# Remodelling an antibody Fv against a bacterial response regulator

The target is a response regulator from Bacteria, possibly one domain of the full protein, with this sequence: MIVEDELLLADHVTEAVHAMGLDPVGPVGTLEAAIALAETQHLDGALLDVRLRRGMRVYPVVEILWRRRIPFCFMTAYSDDQIEGMPAEAVLRKPLALPALHQAVQALLDQ

The starting binder is an antibody Fv, VH then VL, each numbered sequentially along its own chain: VH: QVQLVESGGGLIQPGGSLRLSCAVSGFTGGFSVMTWVRQAPGKGLEWVSVIFLDIMRNYADSVVGRFTISRDNSKNTLYLQMNSLRAEDTAVYYCASMVIDLPTGEIKSYWGQGTLVTVSS VL: DIQMTQSPSTLSASVGDRVTITCRASQSIDDYLAWYQQKPGKAPKLLIYDASKLASGVPSRFSGSGSGTEFTLTISSLQPDDFATYYCQQQYSINKITFGQGTKVDIK

The two are predicted to dock like this:
């Protein structure tokens, strides 16, 4: 599942996942759409922007994924304090280089 | 392997402040939910606060505005800052962790031994 | 908030008895329920997660059942080591994790 509200980045991540031979779910850019997918879809992993539009945080989606035992990785800006309390391997810093994105997706699937 | 050790409890007067610490060792990656849970003498378990991935913090209504949960990953330590303490805050305070073992889906639960906080004149 | 209500508050039973403890949630929590055992002066110990799954190292005489709003912990043959207080905990919403009020099991 891909949760990102910036269209160009969402398309970039989606294309990269597809190029790895995987089936992308989403992308979605709103909290409500992400909740709906996280509750209903069969998911092997998720890539989540830490912040959504209007400063809304993605944590309600994270709660669902944690409850469902679905592994996830955050996409965040380097300047955000959001990296505190997170394992380094669970965080991708923007701007997203393709090798780092590929490695993160592979780590999710190797769970 | 995983060990949680609370410290910082003691006797304090009403209106005082204490900072509890929970040293975490043996913790292996993944996403954990860290909590503070208290138990007044002869009473049941009461959830106090939660921190999840530094993106979610919440508090029981009885402590909101007075208690603050925080985490220092460089020291692998969870904190509970308790301000404006009241007699009803007297309890053993436990630090607890819930961790999902993603390969198996098993929930593993880790608890410290507890630290006593007594709020009395 | 999701409220958890246990019954009974206390019970007395003999070694070898079948013991049943009930937990009710104020709203559906699917099967996201845990059971804990606590002995005096000690931290709680996880017995059951996901309503019915036995935690590692827990004796097979413990079992859990239920989904939605009603849940049961069963001890098939009570042992002296099972004298304790038992708590249910909802794990559906980790934003406010709530416990039942507890059930004390006294041995006659």
């Amino acid at each position: 599942m891909i949760v990102e509200d910036e269209l160009l980045l969402a398309d970039h991540v989606t294309e990269a996942v597809h190029a790895m031979g995987l089936d992308p779910v989403g992308p979605v850019g709103t909290l409500e759409a992400a909740i709906a997918l996280a509750e209903t879809q069969h998911l092997d992993g998720a890539l989540l922007d830490v912040r959504l539009r209007r400063g809304m945080r993605v944590y309600p989606v994270v709660e669902i994924l944690w409850r469902r035992r679905i592994p996830f990785c955050f996409m965040t800006a380097y300047s955000d304090d959001q990296i505190e309390g997170m394992p380094a391997e669970a965080v991708l810093r923007k701007p997203l280089a393709l090798p780092a994105l590929h490695q993160a997706v592979q780590a999710l699937l190797d769970q | 392997q995983v060990q949680l050790v609370e410290s910082g409890g003691g006797l304090i007067q009403p209106g005082g402040s204490l900072r509890l610490s929970c040293a975490v060792s043996g913790f292996t990656g993944g996403f954990s939910v860290m909590t503070w849970v208290r138990q007044a003498p002869g009473k049941g378990l009461e959830w106090v606060s939660v921190i999840f991935l530094d993106i979610m913090r919440n508090y029981a209504d009885s402590v909101v505005g007075r208690f603050t949960i925080s985490r220092d990953n460089s020291k692998n330590t969870l904190y509970l800052q308790m301000n404006s303490l009241r007699a009803e805050d007297t309890a053993v305070y436990y630090c607890a962790s819930m961790v999902i073992d993603l390969p198996t889906g098993e929930i593993k639960s880790y608890w410290g031994q507890g630290t006593l906080v007594t709020v009395s004149s | 908030d999701i409220q958890m209500t246990q019954s009974p508050s206390t019970l007395s039973a003999s070694v070898g008895d079948r013991v049943t403890i009930t937990c009710r949630a104020s709203q559906s929590i699917d099967d996201y329920l845990a059971w804990y055992q606590q002995k005096p002066g000690k931290a709680p110990k996880l017995l059951i997660y996901d309503a019915s799954k036995l935690a590692s190292g827990v004796p097979s005489r413990f079992s859990g059942s239920g989904s939605g709003t009603e849940f049961t912990l069963t001890i098939s043959s009570l042992q002296p080591d099972d004298f304790a207080t038992y708590y249910c905990q909802q794990q559906y919403s980790i934003n406010k994790i709530t416990f039942g009020q507890g059930t004390k099991v006294d041995i006659k």

Every structure and outcome below is computed by a structural model, so the effects are likely but have not been verified by measurement.

## CDR-H2 against the target's F72, M86 and Y59

The first mutant carries VH L53P, VH D54E and VH L102I. The verdict is a binder predicted to be impaired, so the starting design remains the current lead. In that lead, VH L53 rests against the target's F72 and M86, VH D54 lies against the target's E84, and VH L102 in CDR-H3 covers the target's R69 and P71. The model cannot place the mutant reliably, so its new contacts are unknown. All three edits are conservative in charge or greasiness, and the contacts do not show which one matters.

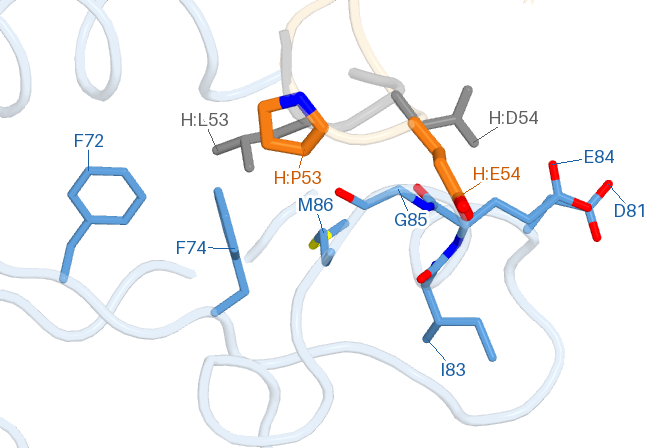
Close-up of VH L53P and D54E laid onto the earlier design's pose, with the old side chains gray, the new ones orange and target residues including F72, E84 and M86 blue. The close-ups each come from a single predicted structure, whose polar contacts are dashed; the discussion ignores those that don't recur across predictions.

The next mutant pairs VH L53I with VH I55K. Owing to these edits, the complex is predicted to weaken, and the lead is unchanged. VH I55 sits in a greasy patch formed by the target's Y59 and V62, on a helix, and F74, on a strand. The mutant has no dependable pose. A likely reason is that K55 brings a charge to a place suited to a nonpolar side chain, though L53I may contribute.

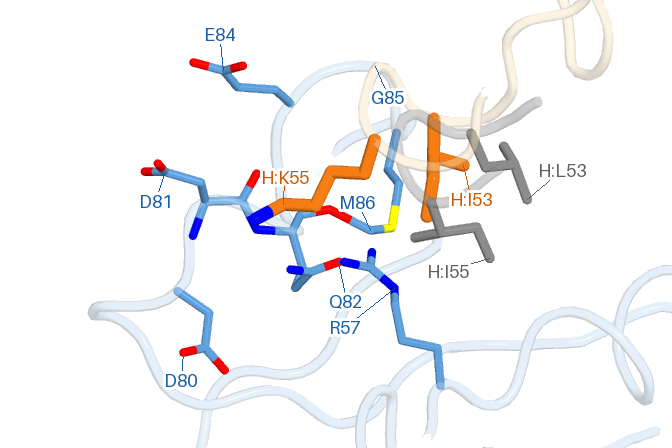
Close-up of VH L53I and I55K laid onto the earlier design's pose, with target residues including E84, G85 and M86.

VH F31L, VH V33N and VH L53F come together in the next mutant. By the model's prediction, they seem to hurt binding, and none is kept. In the lead, VH F31 lies on the target's F72 and its backbone hydrogen-bonds to the target's W66, while VH V33 also covers W66. What replaces these contacts cannot be read from the uncertain model. One plausible cost is polar N33 facing the aromatic W66, but the three edits cannot be separated.

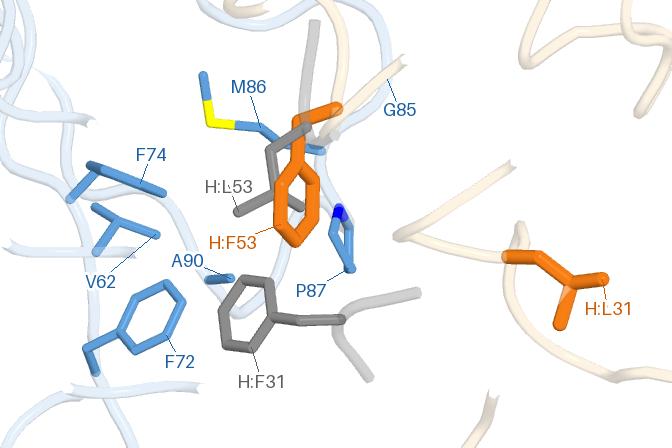
Close-up of VH L53F and F31L laid onto the earlier design's pose, with target residues including F72, F74 and M86.

Another mutant combines VH L53T, VH I55N and VL S93H. The verdict is again a binder predicted to be impaired, and the current lead stands. VH L53 and VH I55 lose their greasy side chains at the target's F72, M86, Y59, V62 and F74. On the other chain, VL S93 had hydrogen-bonded to the target's E63. The mutant's pose is unreliable, but swapping two nonpolar side chains for polar ones probably costs nonpolar contact.

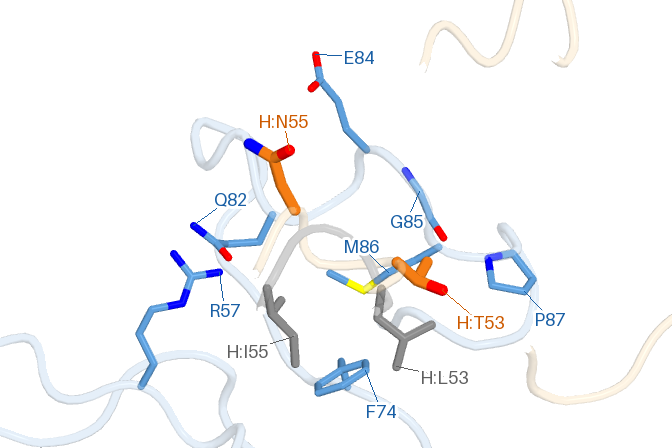
Close-up of VH L53T and I55N laid onto the earlier design's pose, with target residues including F74, G85 and M86.

## CDR-H3 beside the target's R69, with CDR-H2 and CDR-L3

The next mutant carries VH M34F, VH G105K and VL I97W. With these edits, the complex is predicted to hold about as well as before, so the lead does not change. VH G105 had offered a backbone hydrogen bond to the target's R69; K105 instead lays its side chain along R69. The long nonpolar part of lysine may make up for the lost bond despite the like charges. VH M34 and F34 make no steady target contact, and VL W97 only grazes the target's W66. The pose also shifts, bringing VH F31 against the target's M86.

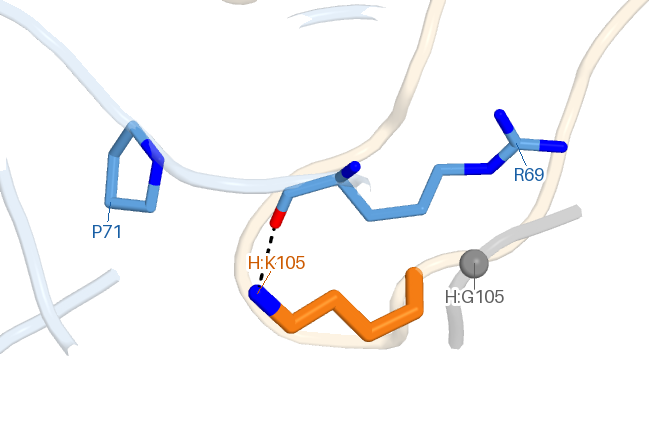
Close-up of VH G105K, with the target's R69 and P71.

VH I55E and VL I94Q form the next mutant. Together they seem to hurt binding, according to the prediction, and the lead is retained. VH I55 fills the patch between the target's Y59, V62 and F74. VL I94 covers the target's E63 and W66, and its backbone hydrogen-bonds to E63. The new arrangement is not modelled with confidence. Acidic E55 is probably a poor match for the nonpolar patch, though VL I94Q could share the blame.

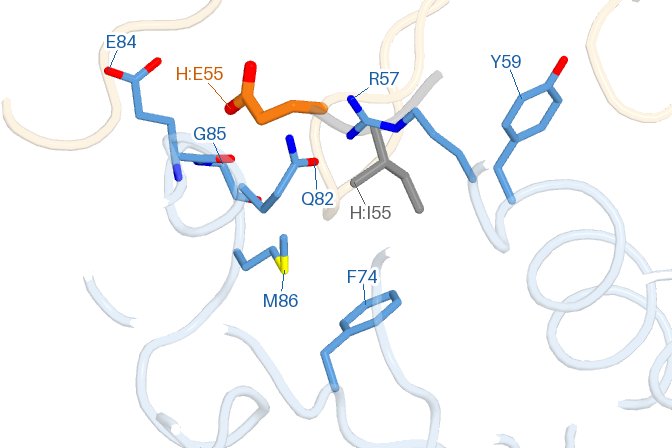
Close-up of VH I55E laid onto the earlier design's pose, with target residues including Y59, F74 and M86.

In the next mutant, VH I55E is joined by VH M98I and VL Q91E. The verdict is a binder predicted to be impaired, leaving the lead in place. VH M98 normally covers the target's W66, and VL Q91 makes only slight contact with the target's R67. The mutant cannot be posed reliably. The charge at position 55 again offers a reasonable explanation, but the effects of M98I and Q91E remain hidden behind it.

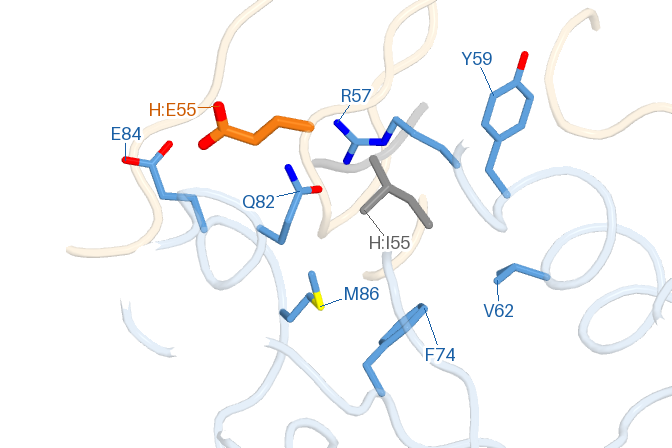
Close-up of VH I55E laid onto the earlier design's pose, with target residues including Y59, V62 and F74.

VH L53Y and VH G105A are tried together next. Owing to these edits, the complex is predicted to weaken, and neither is carried forward. VH L53 still faces the target's F72 and M86 in the lead, and the backbone of VH G105 still hydrogen-bonds to the target's R69. No trustworthy mutant pose shows whether either contact survives. Tyrosine is bulkier and more polar than leucine, which may suit this site less well, but the contacts do not settle the matter.

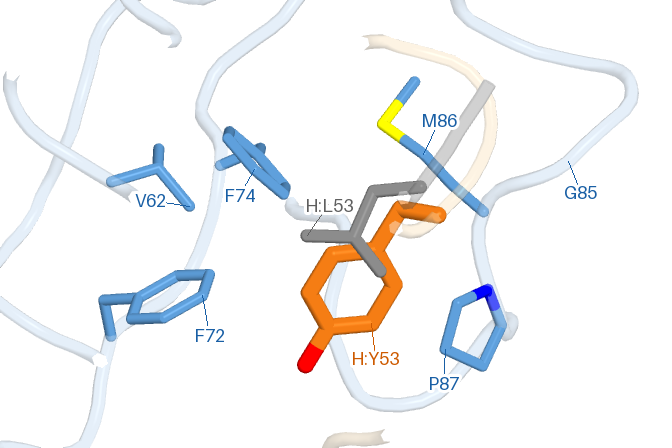
Close-up of VH L53Y, with target residues including F72, F74 and M86.

## The light chain at the target's R67 and R69

The next mutant changes only the light chain, with VL D50S and VL Y92H. These edits seem to hurt binding, as predicted by the model, and the lead is kept. VL D50 forms a salt bridge with the target's R69. VL Y92 lies over the target's R67 and also gives it a backbone hydrogen bond. The mutant's pose is uncertain, but S50 has no charge with which to keep the salt bridge. That loss is a likely contributor; the share due to Y92H is unknown.

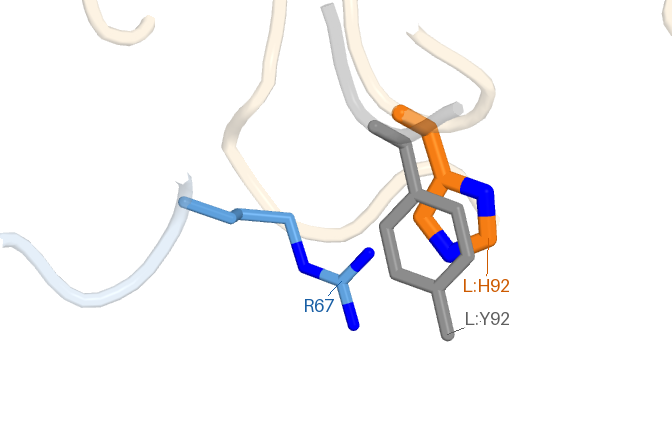
Close-up of VL Y92H laid onto the earlier design's pose, with the target's R67.

## From the target's E84–G85 loop to W66 and E63

VH D54L and VH G105K make up the next mutant. The verdict is a binder predicted to be improved, and both edits enter the current lead. VH D54 had sat against the target's acidic E84; L54 rests on the neighboring G85 instead. K105 lies along the target's R69, and its side chain hydrogen-bonds to the R69 backbone. Removing an acidic side chain from beside E84 may relieve repulsion, while K105 adds contact. The result belongs to the pair, not to either edit alone.

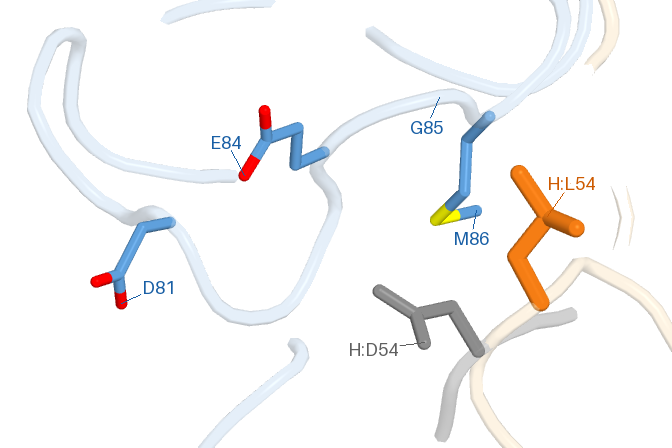
Close-up of VH D54L, with the target's D81, E84, G85 and M86.

On this new lead, a mutant carries VH G29Y, VH M98V and VL S93G. With them, the complex is predicted to weaken, so the lead holds. VH G29 made slight contact with the target's E89, VH M98 covered the target's W66, and VL S93 only skimmed the target's E63. The mutant has no reliable pose. Valine is smaller than methionine and may cover less of W66, but the other edits could matter as much.

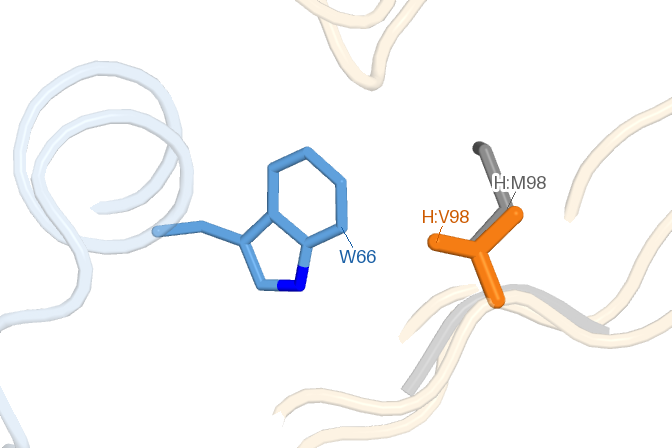
Close-up of VH M98V, with the target's W66.

The next mutant joins VH L102I to VL I94E. Together they seem to hurt binding badly, the model predicts, and the lead is unchanged. VH L102 now spans the target's R69, P71 and Q111, while VL I94 lies against the target's E63 and W66. The replacement contacts cannot be resolved. E94 places a negative charge near E63, also negative, so repulsion is a plausible cause, though L102I is not excluded.

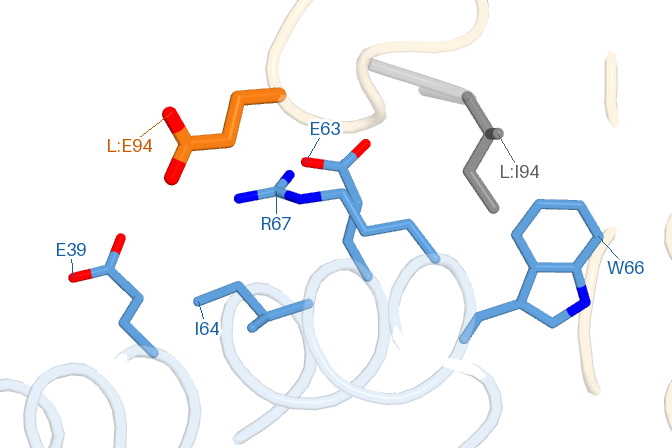
Close-up of VL I94E laid onto the earlier design's pose, with target residues including E63, W66 and R67.

## CDR-H1 and CDR-H3 around the target's P87, W66 and Q111

VH G30I and VH I100P come next. The verdict is a binder predicted to be far better, and both edits join the lead. VH G30 only grazed the target's P87 and E89; I30 settles firmly against both. VH P100 keeps its contact with the target's W66 but gives up R69. Elsewhere, VH M56 reaches the target's E63, VH P103 reaches Q111, and the VH K105 backbone hydrogen-bonds to R69. In exchange, VH L53 loses F74 and VL I94 loses its side-chain contact with E63. The larger nonpolar surface of I30 may help, but the gain is shared with I100P.

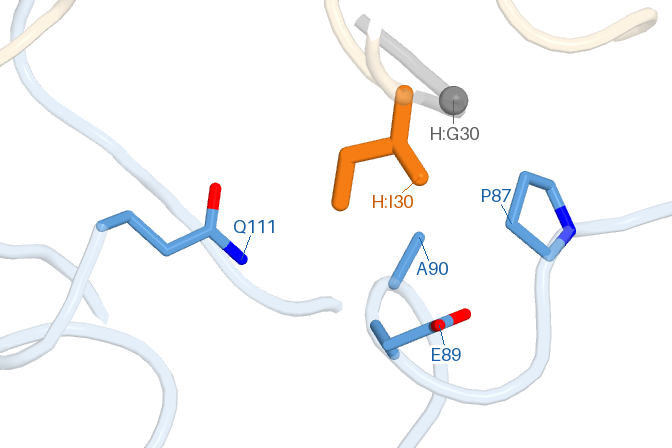
Close-up of VH G30I, with the target's P87, E89, A90 and Q111.

The following mutant contains VH V33K, VH P100I and VL Y92H. Owing to these edits, the complex is predicted to weaken greatly, and the lead keeps V33, P100 and Y92. VH V33 and VH P100 both cover the target's W66. VL Y92 lies on the target's R67 and hydrogen-bonds to it through both backbone and side chain. The mutant's pose is not dependable. Charged K33 is probably ill suited to the nonpolar contact with W66, but the other two edits prevent a firm assignment.

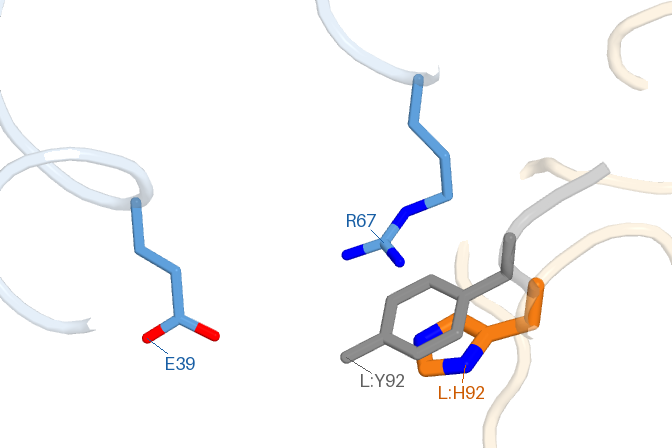
Close-up of VL Y92H, with the target's E39 and R67.

A further mutant brings VH F31Y, VH L102F and VH P103K. Together they seem to help binding, by the model's prediction, and all three are adopted. VH Y31 stays on the target's F72, keeps its backbone hydrogen bond to W66, and adds a side-chain hydrogen bond to the F72 backbone, while giving up P71. VH F102 retains R69, P71 and Q111 and gains I70. VH K103 still lies against Q111. VH L53 regains M86, while VH N73 loses a hydrogen bond to the G85 backbone. The added hydroxyl and larger aromatic ring offer a plausible explanation, but the edits were not tested apart.

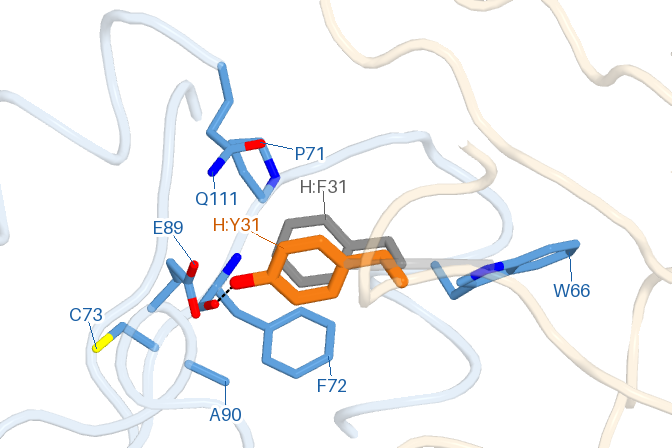
Close-up of VH F31Y, with target residues including W66, P71 and F72.

## The complete interface

This last lead is the overall best, predicted to bind far better than the starting design, with moderate confidence in its interface. It carries VH G30I, F31Y, D54L, I100P, L102F, P103K and G105K, with VL unchanged: VH: QVQLVESGGGLIQPGGSLRLSCAVSGFTGIYSVMTWVRQAPGKGLEWVSVIFLLIMRNYADSVVGRFTISRDNSKNTLYLQMNSLRAEDTAVYYCASMVPDFKTKEIKSYWGQGTLVTVSS VL: DIQMTQSPSTLSASVGDRVTITCRASQSIDDYLAWYQQKPGKAPKLLIYDASKLASGVPSRFSGSGSGTEFTLTISSLQPDDFATYYCQQQYSINKITFGQGTKVDIK

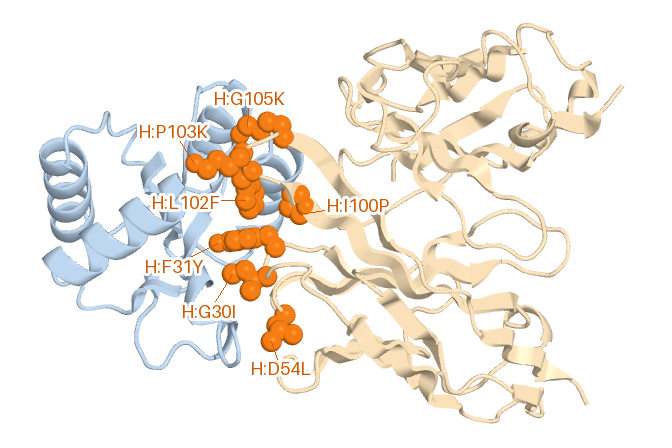
The whole final complex, with the target pale blue, the binder pale orange and the side chains that differ from the start shown as orange spheres.

## What this target wants from a binder

The predictions favor a nonpolar center in CDR-H2. VH I55 is the clearest case: lysine, asparagine and glutamate all appear in weakened mutants, always beside other edits. VH L53 also looks worth keeping, since proline, isoleucine, phenylalanine, threonine and tyrosine all accompany losses, although none was tested alone. Next to it, leucine at VH 54 suits the edge near the target's E84 and G85 in the improved pair.

Around the target's W66, the predictions favor nonpolar VH V33 and VH M98, with VH P100 part of the best design. At the neighboring F72, they favor an aromatic residue at VH 31, with tyrosine adding a hydrogen bond. VH I30 offers nonpolar cover for P87 and the start of the E89 helix.

Along R69 and Q111, a broad aromatic side chain at VH 102 and long lysines at VH 103 and 105 fit the best model. Lysine at 105 looks tolerated in one setting and accompanies a gain in another, so its benefit may depend on its partners.

On the light chain, the predictions favor keeping VL D50 for its salt bridge with R69, VL Y92 on R67, and VL S93 and I94 beside E63. The main things to avoid are polar or charged side chains in the greasy CDR-H2 patch or against W66, and extra negative charge near E63. Because edits came in groups, each of these preferences is a guide for single-edit tests, not a settled rule.